Minibinder mutations against a Corynebacterium hindlerae SDR family oxidoreductase

A single arginine stands out from a strand of small and nonpolar residues at this site on the SDR family oxidoreductase from Corynebacterium hindlerae. All structures and binding effects described here were computed, and none was checked by experiment.

Target sequence, possibly one domain of the protein: MLRGESSFGISHSGSSKGVTVNALRPGPTDTPGNHAVNPDPAVREQIAARIPMGRYGQPEDVANVVSFLASAAARWVTGQVLSVSGGL

Starting minibinder, 74 residues: PPYPPLRIAGPDREPLPDAPEEAREQQRAFLRAVRAALIRNGLPDKEDDVELAPIAMEGGRPVFRVRVRPRPPR

The two are predicted to dock like this:
């Protein structure tokens, strides 16, 4: 099923009580760095069209997931790899 | 209750050593943008430390670890 993508594997040490460790795989995100690499708006629209939700992510979209993972609601979430990508 | 202070491990972790220079700059810019958004959103209401670090490159995009540790009682 997953090939090569597990190279960054996430593990949770038994000696670190209350610690959670997860990984995020962001999709294309609207940052100044991305605009420098993709300066043509038409190219950016083509990239956005391939994203199932039809748009680039914003830094807030990623930050909101981080905030959730740091909250009490996520205390049972550990060892996970979460794509934050609009479906890409 | 108010959001606890967020401590990201070290100021702007260096990009992965084997990443191309363009990717390393994008990682730094990405982390700055995410950190700014976390601060604007008031950070989680916990005395936990939150560490964000790049850990891999996958299809030309960075993968980030999110490690959350409980803070000691005050």
């Amino acid at each position: 099923m997953l090939r090569g993508e597990s190279s960054f594997g996430i593990s949770h040490s038994g000696s670190s009580k209350g610690v959670t460790v997860n990984a995020l795989r962001p999709g294309p995100t609207d940052t100044p760095g991305n605009h420098a690499v993709n300066p043509d708006p038409a190219v950016r629209e083509q990239i956005a069209a391939r994203i199932p939700m039809g748009r680039y992510g914003q830094p807030e979209d990623v930050a909101n997931v981080v905030s959730f993972l740091a909250s009490a609601a996520a205390r049972w979430v550990t060892g996970q790899v979460l794509s934050v990508s609009g479906g890409l | 209750p108010p959001y606890p202070p967020l401590r990201i491990a070290g100021p702007d972790r260096e990009p992965l050593p084997d990443a191309p220079e363009e990717a390393r700059e994008q990682q730094r810019a990405f982390l700055r943008a995410v950190r700014a958004a976390l601060i604007r959103n008031g950070l989680p209401d916990k005395e936990d430390d939150v560490e964000l670090a790049p850990i891999a490159m996958e299809g030309g995009r960075p993968v980030f670890r999110v490690r959350v540790r409980p803070r000691p009682p005050r």

The binder's second strand paired with target T20, N22 and L24 through backbone hydrogen bonds, and its helix lay along the target helix beginning at P59. Each variant was made from and compared with the reference, the best design up to that point. All mutations were in the binder.

I55T/R61E altered both binder strands. I55 had packed on target F8, while R61 had hydrogen-bonded to the backbone of target P26 and touched G27. This variant was predicted to lose affinity. The pose shifted and neither new residue held a steady contact. Giving up a greasy contact and a hydrogen-bond donor together probably accounted for the loss.

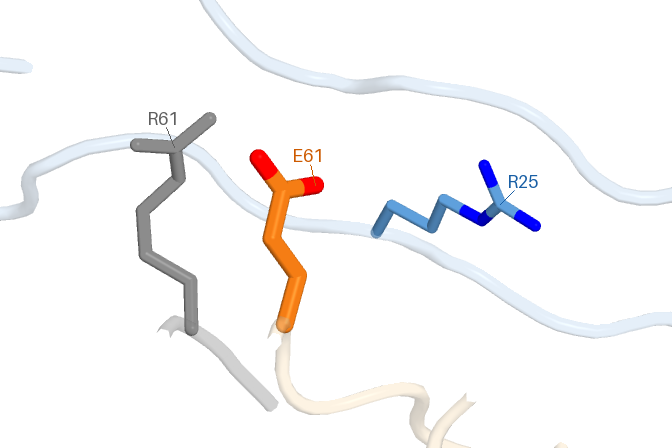
R61E near target R25, with the old binder overlaid on the new pose, the old side chain gray, the new one orange and target residues blue. Dashes in these pictures mark polar contacts in a single prediction; the description keeps to bonds found in a majority of the models.

V63M/R65T changed the pairing strand, where V63 had rested on target F8 and R25, and R65 on target V21. With these in place, the modeled binder appeared to match the reference. M63 lay against target R25 and V81, and T65 grazed N22 and A23. Backbone pairing may have mattered more here than the side chains.

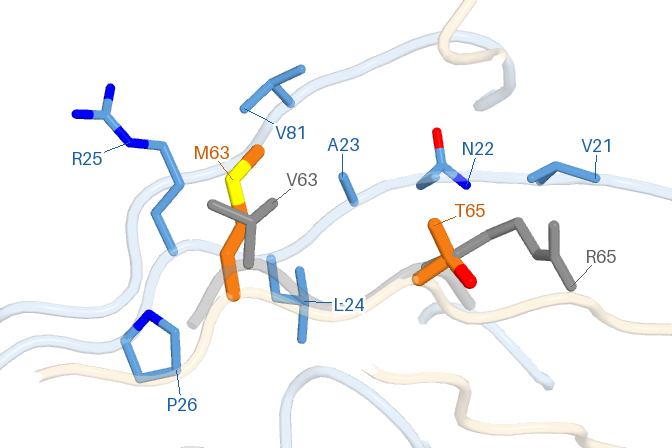
V63M/R65T beside target V21 through P26 and V81.

E47V replaced a loop glutamate that had no steady target contact. The mutation boosted predicted affinity and became the reference. V47 only brushed target A70, but binder N41 gained a hydrogen bond to target S67 and binder R67 met target V19, while binder L52 left target V66. Removing a charge near a nonpolar patch may have helped the binder settle.

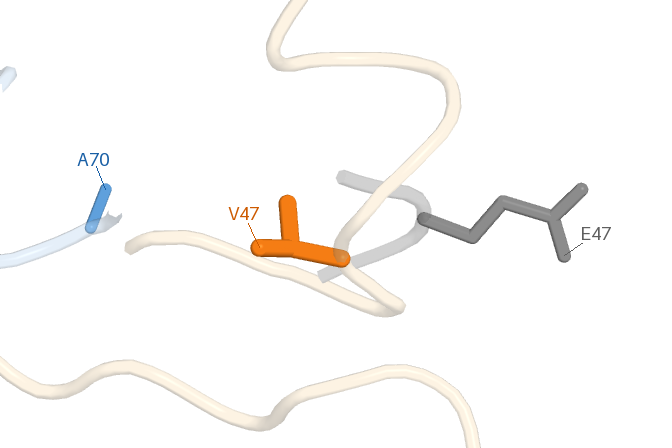
E47V near target A70.

R40P/F64M replaced helix residue R40, then just touching target N64, and strand residue F64, which packed on target P26 and paired with L24. The computed interaction lost strength against the reference. M64 kept the pairing but packed on target L24 in place of P26, P40 made no steady contact, and the bond from binder N41 to target S67 disappeared. A proline straining the helix or the missing ring could have been responsible.

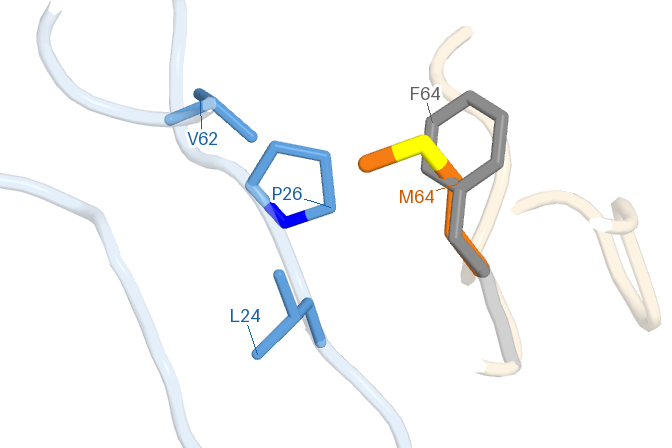
F64M among target L24, P26 and V62.

F30N changed a helix phenylalanine that had covered target P26, T29, P59 and V62. It presumably made the binder inferior to the reference in modeled binding. N30 hydrogen-bonded to target T31 but left that largely nonpolar patch, which a small polar amide was probably ill suited to cover.

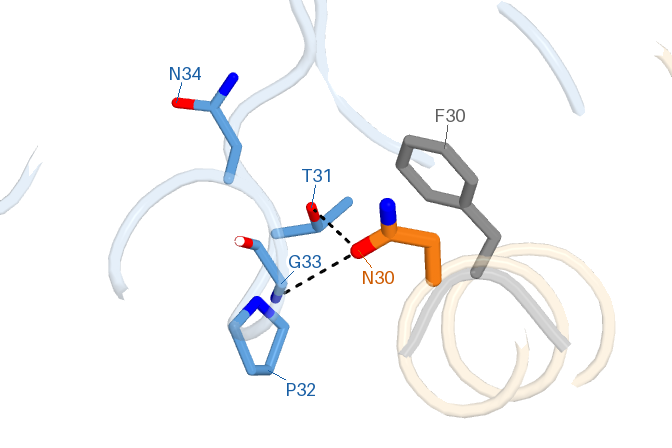
F30N near target T31 through N34, with the old binder overlaid on the new pose.

L43T/R61M replaced loop residue L43, which lay on target S67, A70 and S71, and R61, which bonded to the target P26 backbone and packed on G27 and P28. Predicted engagement likely remained steady. T43 barely reached target A70 and M61 kept only G27, so the arginine's hydrogen bond seemed dispensable, at least in this combination.

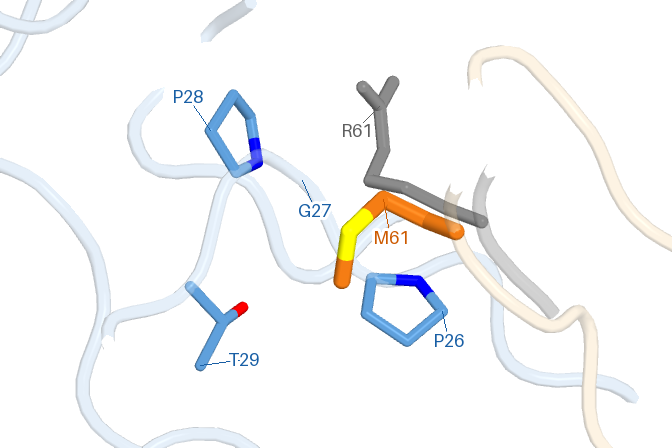
R61M beside target P26 through T29.

Q26N shortened a helix side chain that had skimmed target T31, G33 and N34. The variant kept its predicted affinity. N26 hydrogen-bonded to target T31 and binder R40 to target N64, but binder I55 and R69 lost target F8 and V19, respectively. The gains and losses may have canceled.

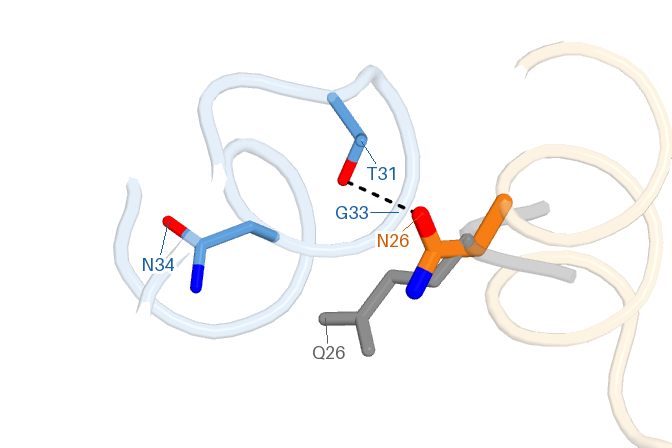
Q26N with target T31, G33 and N34.

V34I/I55F enlarged helix residue V34, which sat on target A63 and V66, and I55, which sat on target F8. With both in place, the modeled binder appeared to underperform the reference. I34 contacted target P59, V62 and A63, F55 stayed on target F8, and binder R61 lost target G27. These contacts did not clearly explain the drop.

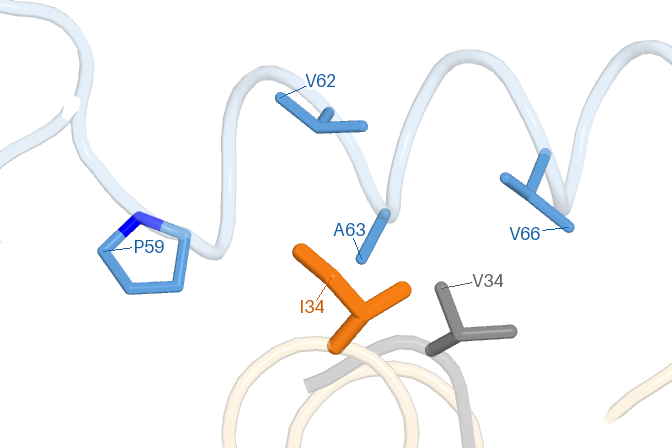
V34I facing target P59, V62, A63 and V66.

V34F put a ring in place of the same valine over target A63 and V66. The mutation spared predicted affinity. F34 kept those contacts and added target V62, and binder E25 met target G33. The position evidently had room, so bulk there was an unlikely explanation for the previous result.

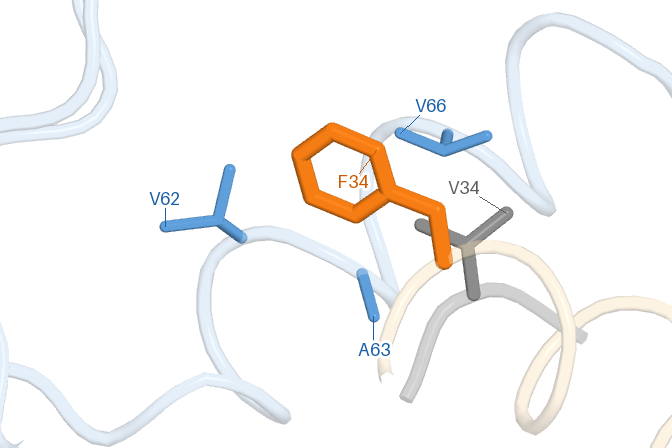
V34F against target V62, A63 and V66.

F30L/N41D altered the helix at F30, on target P26, T29, P59 and V62, and at N41, hydrogen-bonded to target S67. The computed interaction gained strength, and this variant became the reference. L30 retained target P59 and V62, D41 kept the S67 bond, and binder R40 bonded to target N64, although binder I55 left target F8. Leucine preserved the nonpolar character that asparagine had lacked, and aspartate may have been a better hydrogen-bond acceptor, but neither was tried alone.

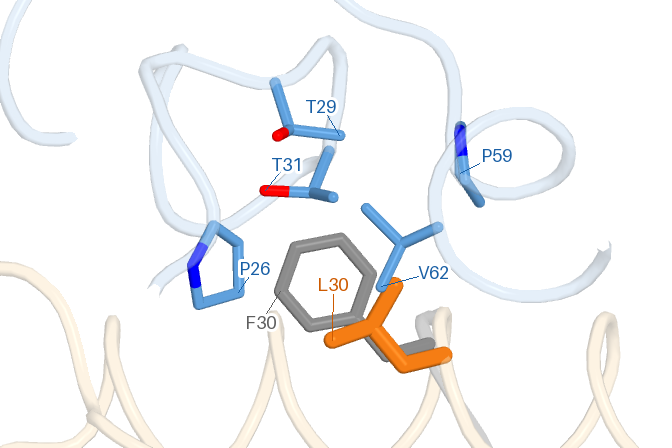
F30L among target P26, T29, T31, P59 and V62.

G10A/A33Y changed a loop glycine with no steady target contact and a helix alanine touching target P59. The pair presumably made the binder superior in modeled binding, and it was carried forward as the reference. Y33 spread across target P59 and E60, while A10 stayed off the target. A ring covering more of the start of that helix was a plausible cause, though alanine might also have stiffened the loop.

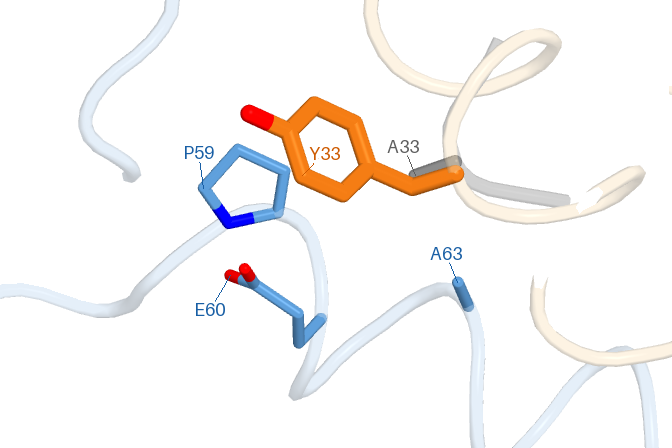
A33Y beside target P59, E60 and A63.

I8F/D12G changed two binder loop residues, neither in steady contact with the target. Predicted engagement likely held level. The new phenylalanine stayed unengaged, G12 grazed target V21, and binder R35 met target L2. The loop probably lay too far out to matter much.

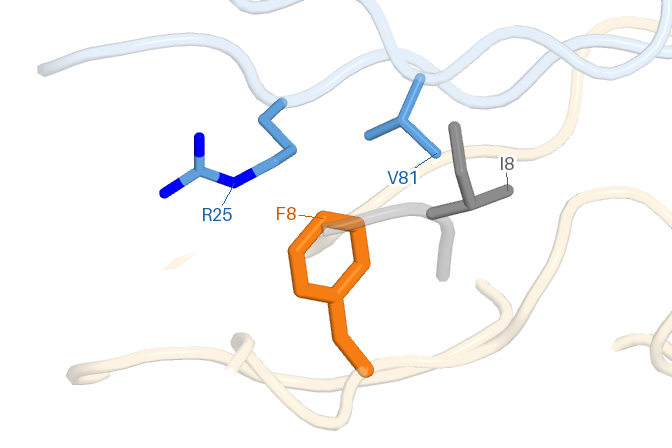
I8F near target R25 and V81, with the old binder overlaid on the new pose.

E25M replaced a helix glutamate in faint contact with target P32 and G33. The variant was predicted to keep its affinity. M25 packed more fully on both, but this patch at the rim apparently offered little reward.

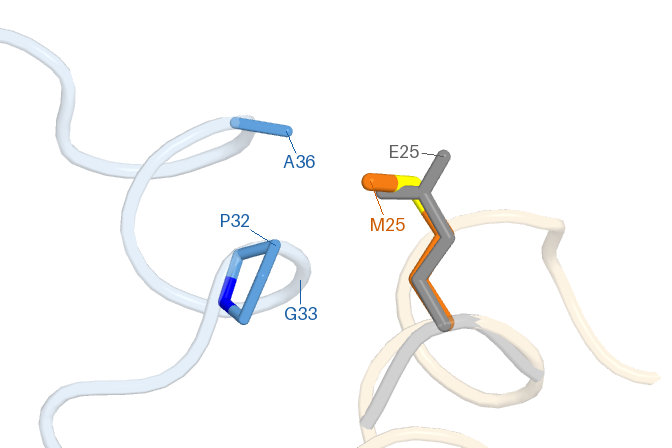
E25M near target P32, G33 and A36.

I8V/E25T shrank the noncontacting binder I8 and that same glutamate near target P32 and G33. In the model, the binder appeared to equal the reference. V8 made no steady contact and T25 rested on target G33, again suggesting that both positions were permissive.

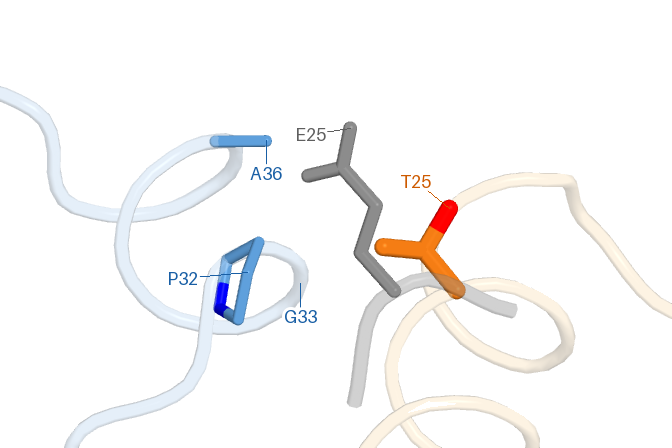
E25T near target P32, G33 and A36.

R69E/P70R changed the end of the pairing strand, where R69 had touched target V19 and P70 target G18. The mutations left predicted affinity about unchanged. The pose shifted, and E69 hydrogen-bonded to target H12. R70 paired with the target G18 backbone and bonded to T20 and the backbones of L69 and S71, while the binder helix picked up target L2. The new polar contacts may only have repaid the cost of shedding water.

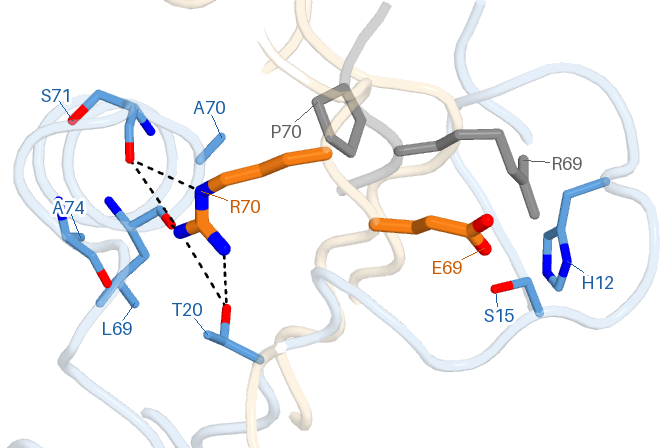
R69E/P70R with target H12, S15, T20, L69, A70, S71 and A74.

Q26R/I55L replaced Q26, which packed on target G33, and I55, by then barely touching target A23. The computed interaction lost a great deal of strength against the reference. R26 only skimmed target N34 and V37, while L55 packed on target F8 and I10. The pose shifted, with binder L30 sliding from target P59 and V62 to P26 and T29, and binder A29 leaving target T31. Displacement of the helix probably did the damage, though either mutation could have caused it.

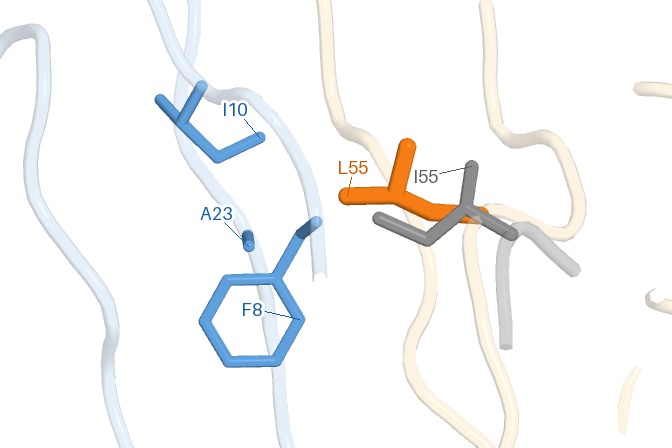
I55L beside target F8, I10 and A23.

R7Q removed a charge from a loop position without steady target contact. It presumably left the binder on par with the reference in modeled binding. Q7 also stayed clear of the target, which probably explained the indifference.

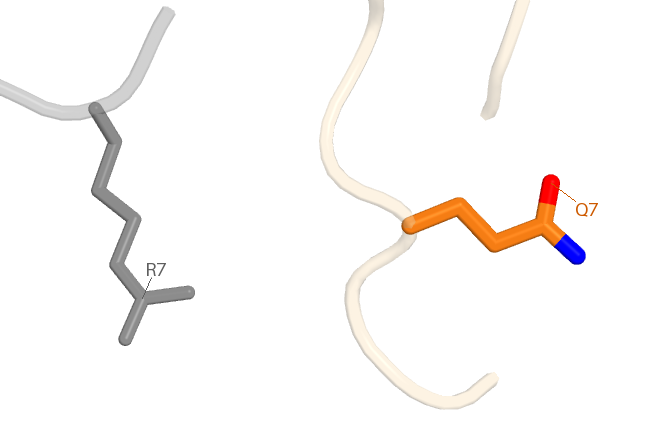
R7Q, with the old binder overlaid on the new pose and no target residue close enough to draw.

The best design overall carried G10A/F30L/A33Y/N41D/E47V. It was predicted to bind far better than the starting design, and its modeled interface was confident.

Final sequence: PPYPPLRIAAPDREPLPDAPEEAREQQRALLRYVRAALIRDGLPDKVDDVELAPIAMEGGRPVFRVRVRPRPPR

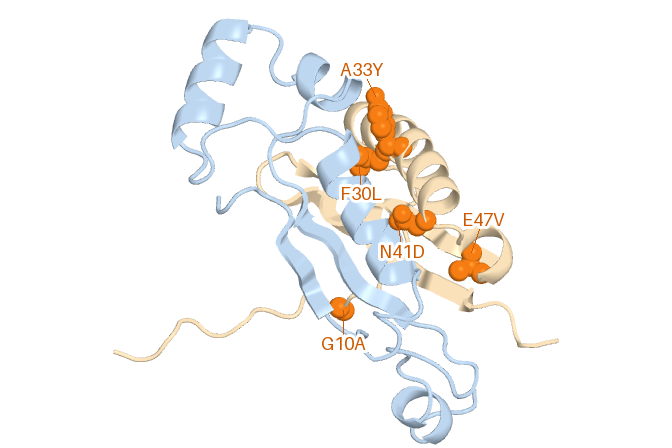
The final complex, with the target pale blue, the binder pale orange and side chains that differ from the start as orange spheres.

The predictions favored a binder that paired F64, V66 and V68 with the backbone of target L24, N22 and T20, with F64 on target P26 and E58 forming a salt bridge to target R25. On the binder helix, they favored a nonpolar residue at 30 against target P59 and V62, tyrosine at 33 over P59 and E60, and valine or phenylalanine at 34 over A63 and V66. Polar residues at 40 and 41 supplied hydrogen bonds to target N64 and S67, and valine was preferred to glutamate at 47.

The clearest thing to avoid was a small polar residue at binder position 30. Proline at 40 with methionine at 64 also fared poorly, as did every variant that changed I55, although each of those carried a second mutation. Extra contacts at the rim or the end of the strand brought no predicted gain.